# Reading a nanobody interface, swap by swap

The starting design is a 125-residue nanobody that meets its target mainly through the CDR3 loop, with a little help from CDR2. The target is a Cro/C1-type helix-turn-helix DNA-binding domain-containing protein from Parapedobacter koreensis, possibly just one domain of it.

Target sequence: MIIIFFKSYFYGCDYRQMALKQETLTPLGYYLAKKPVSKSKLGRMTGITKDRVGNLCNNIKSKPTIEEVYLIGLAVDGTYEKLMEYLCDGIELRPESEWDVTNAKEDY

Starting nanobody: QVQLQESGGGLVQPGGSLRLSCAASGFTLSNFAMGWFRQAPGKEREFVAASSAYYGSTNYADSVKGRFTISTDNAKNTVYLQMNSLNSGDTAVYYCAAGHKNFRPSRRPERYQYWGQGTQVTVSS

Predicted complex (target, then binder):
Amino acid sequence: MIIIFFKSYFYGCDYRQMALKQETLTPLGYYLAKKPVSKSKLGRMTGITKDRVGNLCNNIKSKPTIEEVYLIGLAVDGTYEKLMEYLCDGIELRPESEWDVTNAKEDY
Amino acid sequence: QVQLQESGGGLVQPGGSLRLSCAASGFTLSNFAMGWFRQAPGKEREFVAASSAYYGSTNYADSVKGRFTISTDNAKNTVYLQMNSLNSGDTAVYYCAAGHKNFRPSRRPERYQYWGQGTQVTVSS
Repeated sequence: MIIIFFKSYFYGCDYRQMALKQETLTPLGYYLAKKPVSKSKLGRMTGITKDRVGNLCNNIKSKPTIEEVYLIGLAVDGTYEKLMEYLCDGIELRPESEWDVTNAKEDY
Repeated sequence: QVQLQESGGGLVQPGGSLRLSCAASGFTLSNFAMGWFRQAPGKEREFVAASSAYYGSTNYADSVKGRFTISTDNAKNTVYLQMNSLNSGDTAVYYCAAGHKNFRPSRRPERYQYWGQGTQVTVSS
């Protein structure tokens, strides 16, 4: 019997190690570090390579596609909504006072 | 050892101003989303303001927008909350909080990993 379930999914997304080493962990990385799904199993479920998942977890400049968020959410939660809400937290529309103002009159 | 220490609270008259400071130690605050929350007696902790250097963005509660300004001084590793036009509804204990690196400035307290002990602001005539 091979027991490589908890250690293997922590490696690329281990937020405890990232805090100690002051490495960059993306919001997706923090989310996945708390799930009992390894990067390799995630890859088999979604078709997203282990290297791509690792890059999404550790490189803030690597932006997940909509399809990737959807598939990862299905794989780890059975639904996309929790992951989407987590990743989009802090994204807001501009103030409503700016919606109807024609400050960009040059657009016309 | 990570610590956040608020200061600058006190008693102020309605219409007055205060500037709260939050000195960070044990980490470099420019790498984190920083937030201010407040709690009045018998009420839940509510969001006041937050900012993130990476995203270059700030968010304010509607009740303080235009009156409060969050800012940072990276050289001093300190985040500030400038509070103008204070009224009695602003009376509360104010808490500084730090999130995780690369996170957006969140309105949700559960997104913040580190918290200060709080500083009392009282607006009274």

All structures and binding effects here are computed, not measured. Numbering runs sequentially along each chain, without an antibody scheme.

Binder residues 100 to 103 lie against the target's helical T24, P27, Y30 and Y86 and its loop residues L25 and I60. Further along CDR3, arginines and a serine meet the target loop from D89 to E92.

Each mutant is built on and compared with the reference, the best design so far. Swaps are always in the binder, and the residues they contact are the target's.

## 1. Positions 54 and 101

Q: Y54 in CDR2 rests on I60, and K101 in CDR3 hydrogen-bonds to T24. Before I order Y to I at position 54 with K to Y at position 101, do they hurt predicted binding?

A: Yes, it suffers badly. No reliable pose emerges, and either swap could be responsible.

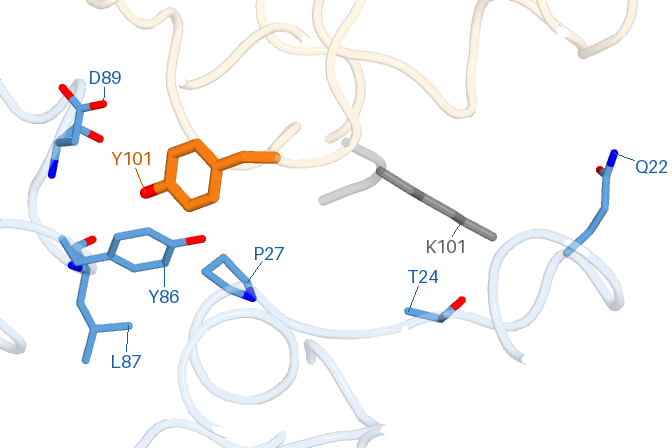
K to Y at position 101, overlaid on the reference pose near T24 and P27, with the old side chain gray, the new one orange and target residues blue. In every panel, a dashed line is a polar contact in that particular model; the text follows the consensus of the predictions, so the two can differ.

## 2. Position 100

Q: H100 in CDR3 lies against Y30. If I introduce H to L at position 100, does predicted binding go down?

A: Yes, it drops sharply. The mutant has no dependable pose, suggesting that branched leucine cannot replace a flat, polar ring here.

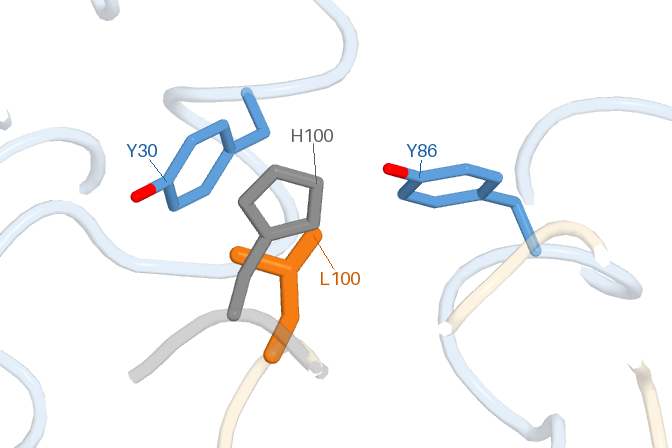
H to L at position 100, overlaid on the reference pose beside Y30 and Y86.

## 3. Position 103

Q: F103 in CDR3 nestles among P27, Y30 and Y86. Quick check on F to N at position 103: gain, loss, or wash?

A: A large predicted loss. The pose becomes uncertain, probably because a small amide covers these three rings poorly.

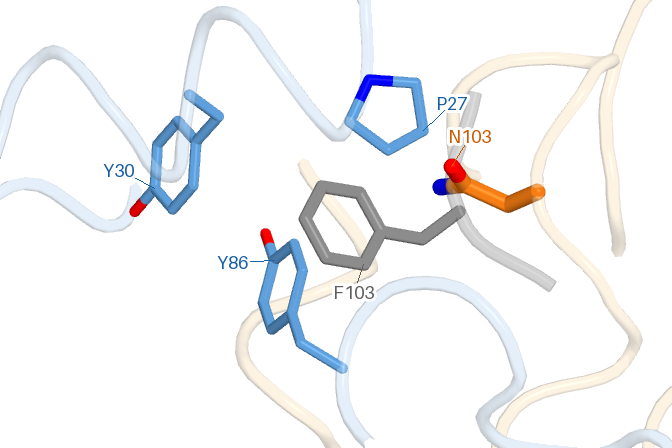
F to N at position 103, with P27, Y30 and Y86.

## 4. Positions 54 and 102

Q: Y54 and CDR3's N102 both touch I60, and N102 hydrogen-bonds to the L25 backbone. Would Y to F at position 54 with N to Q at position 102 hurt?

A: Yes, predicted binding suffers. F54 keeps I60, as does the longer Q102, whose hydrogen bond moves to the E23 backbone. Binder N59 gains a bond to the G90 backbone, so added contacts need not mean improvement. Neither swap is isolated.

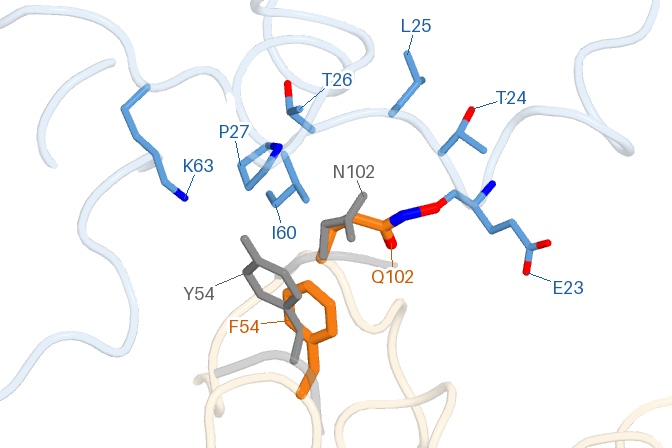
Y to F at position 54 and N to Q at position 102, with E23, L25 and I60.

## 5. Positions 101 and 102

Q: K101 bonds to T24, and N102 to the L25 backbone. If I introduce K to Q at position 101 and N to F at position 102, does predicted binding go down?

A: No, it goes up, and this mutant becomes the reference. Q101 leans on E23, while F102 covers T24, P27 and I60. Binder H100 and N59 gain hydrogen bonds to Y30 and the G90 backbone, respectively. Burying nonpolar surface may outweigh the lost bonds, though the swaps share the credit.

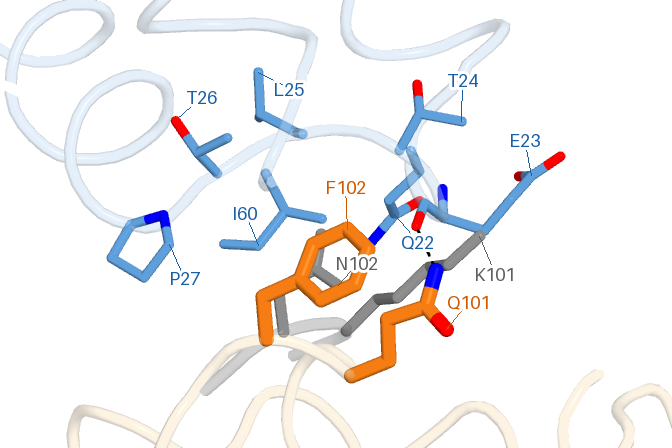
K to Q at position 101 and N to F at position 102, with E23, T24, P27 and I60.

## 6. Positions 100 and 104

Q: H100 now touches Q22 and bonds to Y30, while CDR3's R104 lies along G90 and I91. H to G at position 100 with R to Y at position 104: gain, loss, or wash?

A: A large predicted loss, with no trustworthy pose. Glycine removes a ring and tyrosine stiffens a flexible side chain; either could matter.

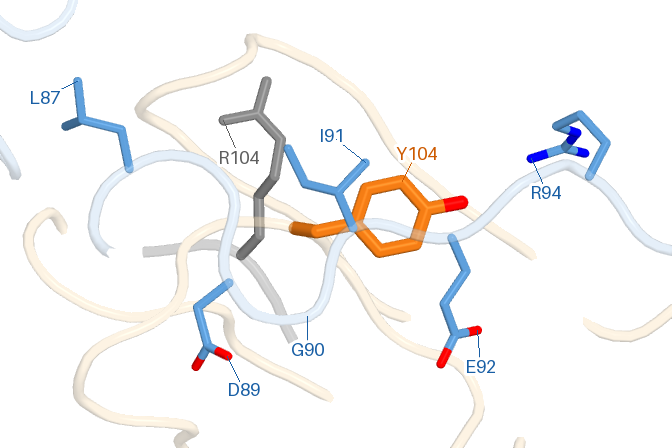
R to Y at position 104, near D89, G90 and I91.

## 7. Position 100

Q: H100 still contacts Q22 and Y30. Before I order H to L at position 100 on this reference, does it hurt?

A: Yes, predicted binding suffers. The nanobody adopts a different pose, with L100 against L25, P27 and Y30. Leucine can make nonpolar contacts but cannot supply histidine's hydrogen bond, which may contribute.

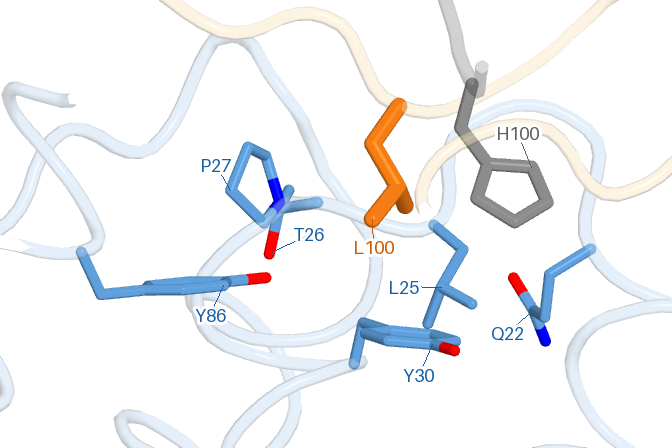
H to L at position 100, with L25, P27 and Y30.

## 8. Positions 59 and 111

Q: N59 in CDR2 bonds to the G90 backbone and touches E92. R111 in CDR3 rests on Y86 and salt-bridges D89. With N to L at position 59 and R to E at position 111, does predicted binding go down?

A: Yes, steeply, and no convincing pose remains. Glutamate would plausibly repel D89, but leucine also gives up a hydrogen bond.

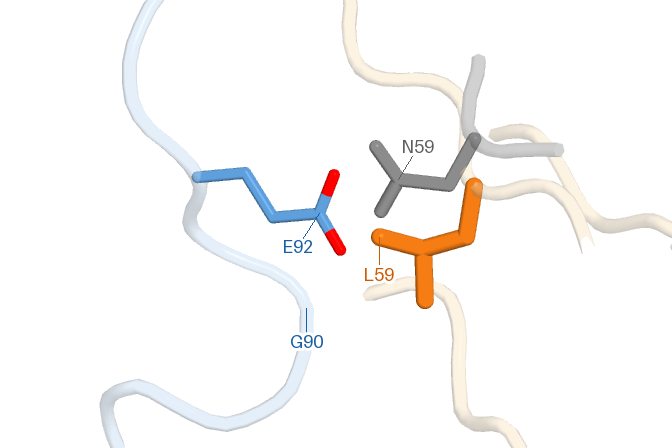
N to L at position 59, beside G90 and E92.

## 9. Positions 104 and 105

Q: R104 lies along G90 and I91, and neighboring P105 grazes G90. R to K at position 104 with P to A at position 105: gain, loss, or wash?

A: A large predicted loss. K104 keeps both contacts and adds a bond to the L87 backbone, and A105 still grazes G90. The contacts do not explain this; losing proline's rigidity is one possibility.

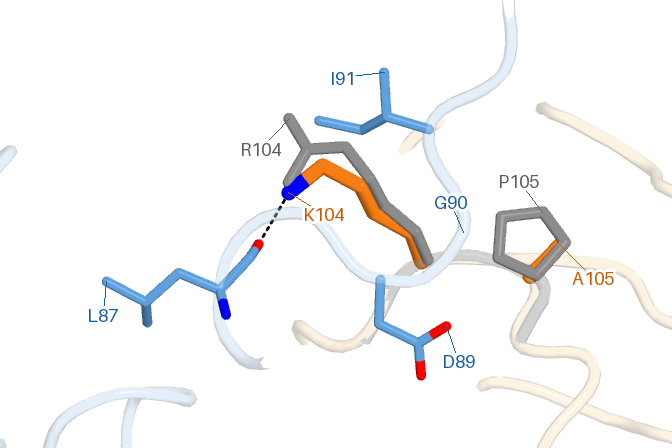
R to K at position 104 and P to A at position 105, with L87, G90 and I91.

## 10. Position 111

Q: R111 engages Y86 and D89. Before I order R to G at position 111, does it hurt?

A: Yes, predicted binding suffers greatly. The pose is no longer dependable. This lone swap suggests that arginine's reach and positive charge help anchor the loop.

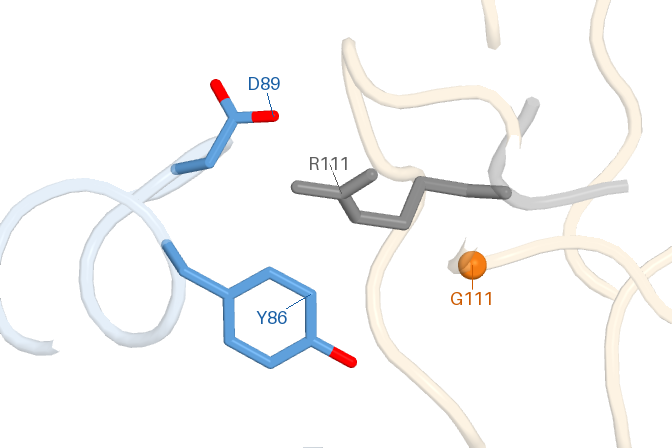
R to G at position 111, with Y86 and D89.

## 11. Position 103

Q: F103 sits among P27, Y30 and Y86. If I introduce F to I at position 103, does predicted binding go down?

A: Yes, it plunges, leaving no reliable pose. Hydrophobicity alone seems insufficient: this pocket appears to need a broad, flat ring.

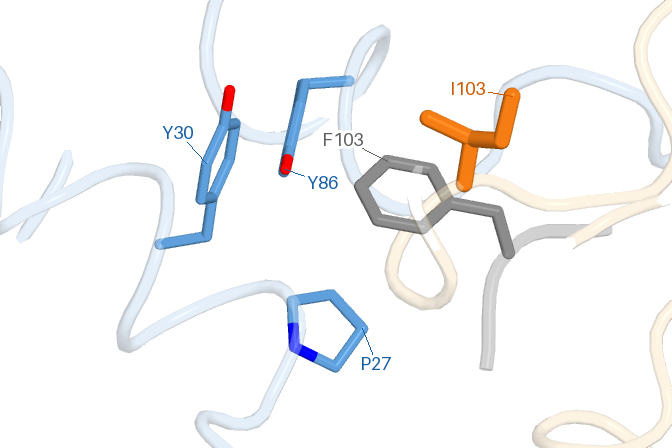
F to I at position 103, with P27, Y30 and Y86.

## 12. Positions 100 and 113

Q: H100 contacts Q22 and Y30, and CDR3's Q113 hydrogen-bonds to Q22. H to I at position 100 with Q to D at position 113: gain, loss, or wash?

A: A large predicted loss, without a settled pose. That fits the earlier cost of replacing histidine, although aspartate may contribute.

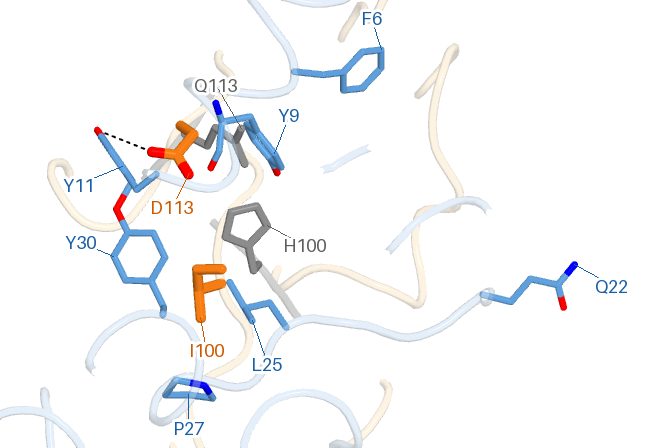
H to I at position 100 and Q to D at position 113, with Q22, P27 and Y30.

## 13. Position 99

Q: G99 in CDR3 makes no lasting target contact. Before I order G to A at position 99, does it hurt?

A: No, it is predicted to help, and A99 joins the reference. Alanine makes no lasting contact either, so it may act by restricting the loop's flexibility.

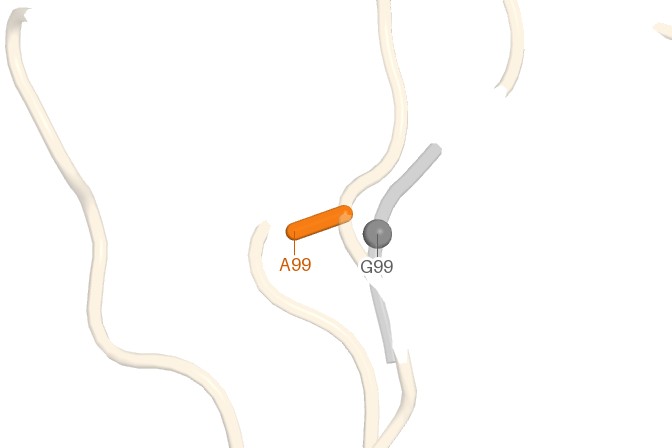
G to A at position 99, with no target residue near enough to draw.

## 14. Positions 32 and 113

Q: In this reference, neither F32 in CDR1 nor Q113 touches the target consistently. With F to N at position 32 and Q to V at position 113, does predicted binding go down?

A: No, it goes up, and both swaps are kept. Neither new residue holds a contact, leaving the gain unexplained and the credit undivided.

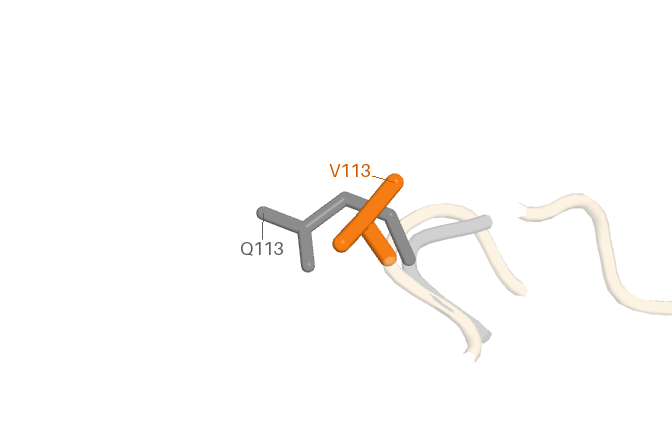
Q to V at position 113, with no target residue near enough to draw.

## 15. Position 55

Q: Y55 in CDR2 only brushes I60. Y to R at position 55: gain, loss, or wash?

A: A large predicted loss. R55 finds no regular partner, binder N59 loses G90 and E92, and binder R108 stops packing against D89. Tyrosine may help position the surrounding loops.

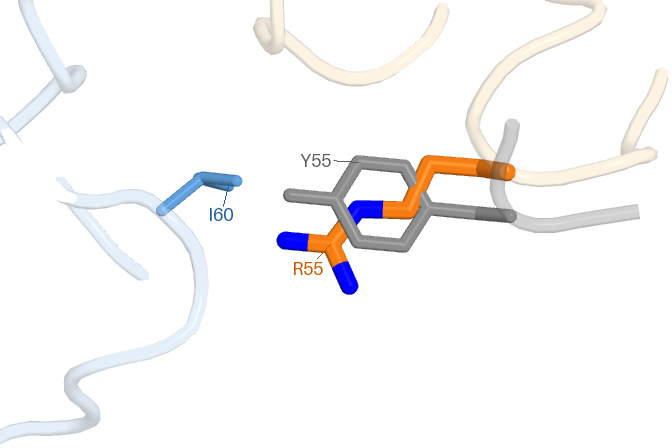
Y to R at position 55, near I60.

## 16. Positions 100 and 103

Q: H100 bonds to Y30, and F103 touches P27, Y30 and Y86. Would H to F at position 100 with F to V at position 103 hurt?

A: Yes, predicted binding suffers badly. F100 reaches Y15, A19 and Y30 without hydrogen bonding, while V103 merely skims P27. An underfilled pocket is plausible, but both swaps may cost.

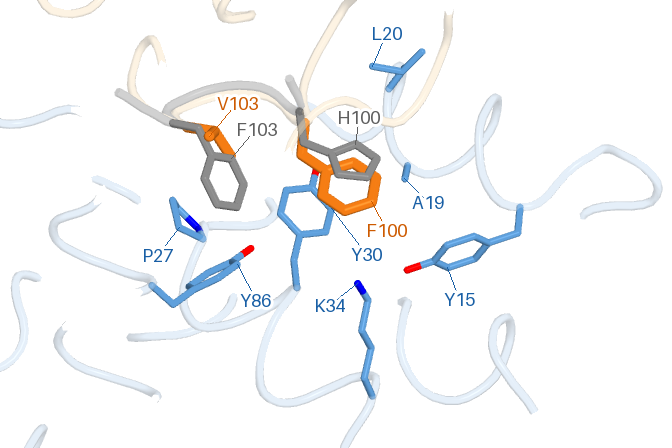
H to F at position 100 and F to V at position 103, with Y15, A19, P27 and Y30.

## 17. Positions 101 and 105

Q: Q101 rests on E23 and bonds to its backbone; P105 grazes G90. With Q to N at position 101 and P to Q at position 105, does predicted binding go down?

A: Yes, sharply. The shorter N101 loses E23, only brushing T24, L25 and P27, while Q105 skims D89 and G90. Binder N59 trades packing on E92 for a hydrogen bond. Reduced reach or a looser loop could be responsible.

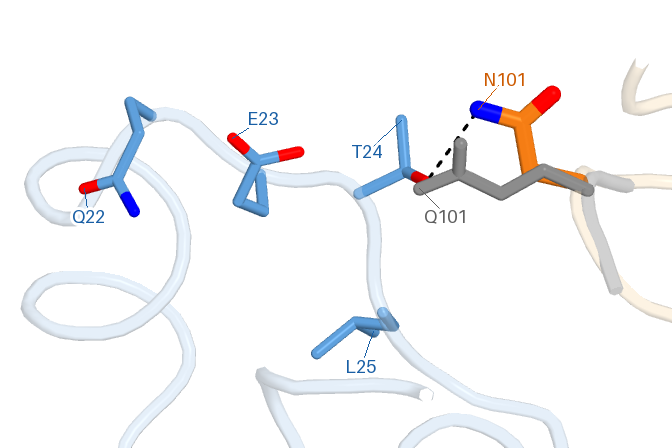
Q to N at position 101, with E23, T24 and L25.

## 18. Positions 55 and 106

Q: Y55 brushes I60, and CDR3's S106 hydrogen-bonds to D89. Y to T at position 55 with S to D at position 106: gain, loss, or wash?

A: A large predicted loss, with no credible pose. Aspartate would face another negative charge at D89, though replacing Y55 alone was already costly.

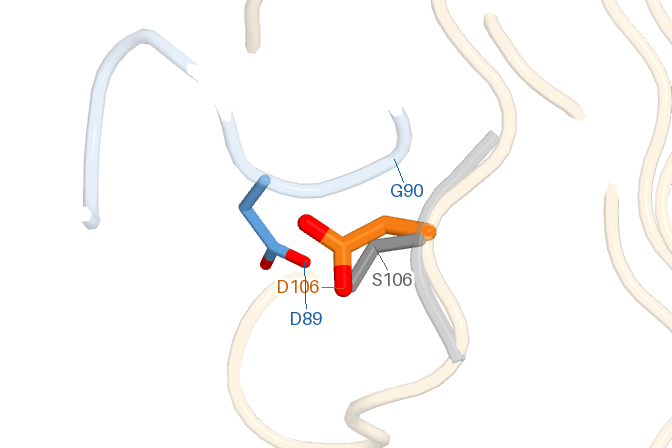
S to D at position 106, overlaid on the reference pose beside D89 and G90.

## What this target wants

The best design is mutant 14, carrying N32, A99, Q101, F102 and V113. Its modelled interface is confident, and it is predicted to bind far better than the start.

Final nanobody: QVQLQESGGGLVQPGGSLRLSCAASGFTLSNNAMGWFRQAPGKEREFVAASSAYYGSTNYADSVKGRFTISTDNAKNTVYLQMNSLNSGDTAVYYCAAAHQFFRPSRRPERYVYWGQGTQVTVSS

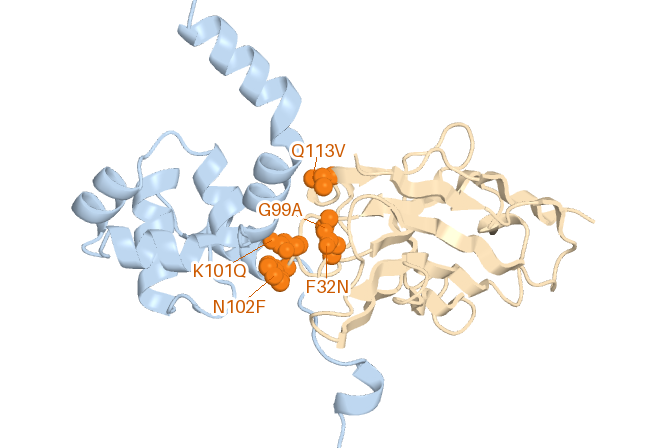
The final complex, with the target pale blue, the binder pale orange and side chains changed from the start as orange spheres.

The predictions favor a ring-rich CDR3 core: F103 among the target's P27, Y30 and Y86, and H100 hydrogen-bonding to Y30. They also favor, as a pair, Q101 reaching the target's E23 and F102 covering P27 and I60.

The target's acidic loop appears to suit positive charges and hydrogen-bond donors. Binder R111 pairs with D89, S106 bonds to it, and N59 bonds to the G90 backbone. Binder R107 pairs with E92 but was never varied. In supporting positions, the predictions favor A99, Y55, and N32 together with V113.

They argue against smaller, nonaromatic side chains at binder position 103, replacing H100, and stripping R111. Acids facing the target's D89 and changes to binder R104 or P105 also look risky, though that evidence comes only from paired swaps.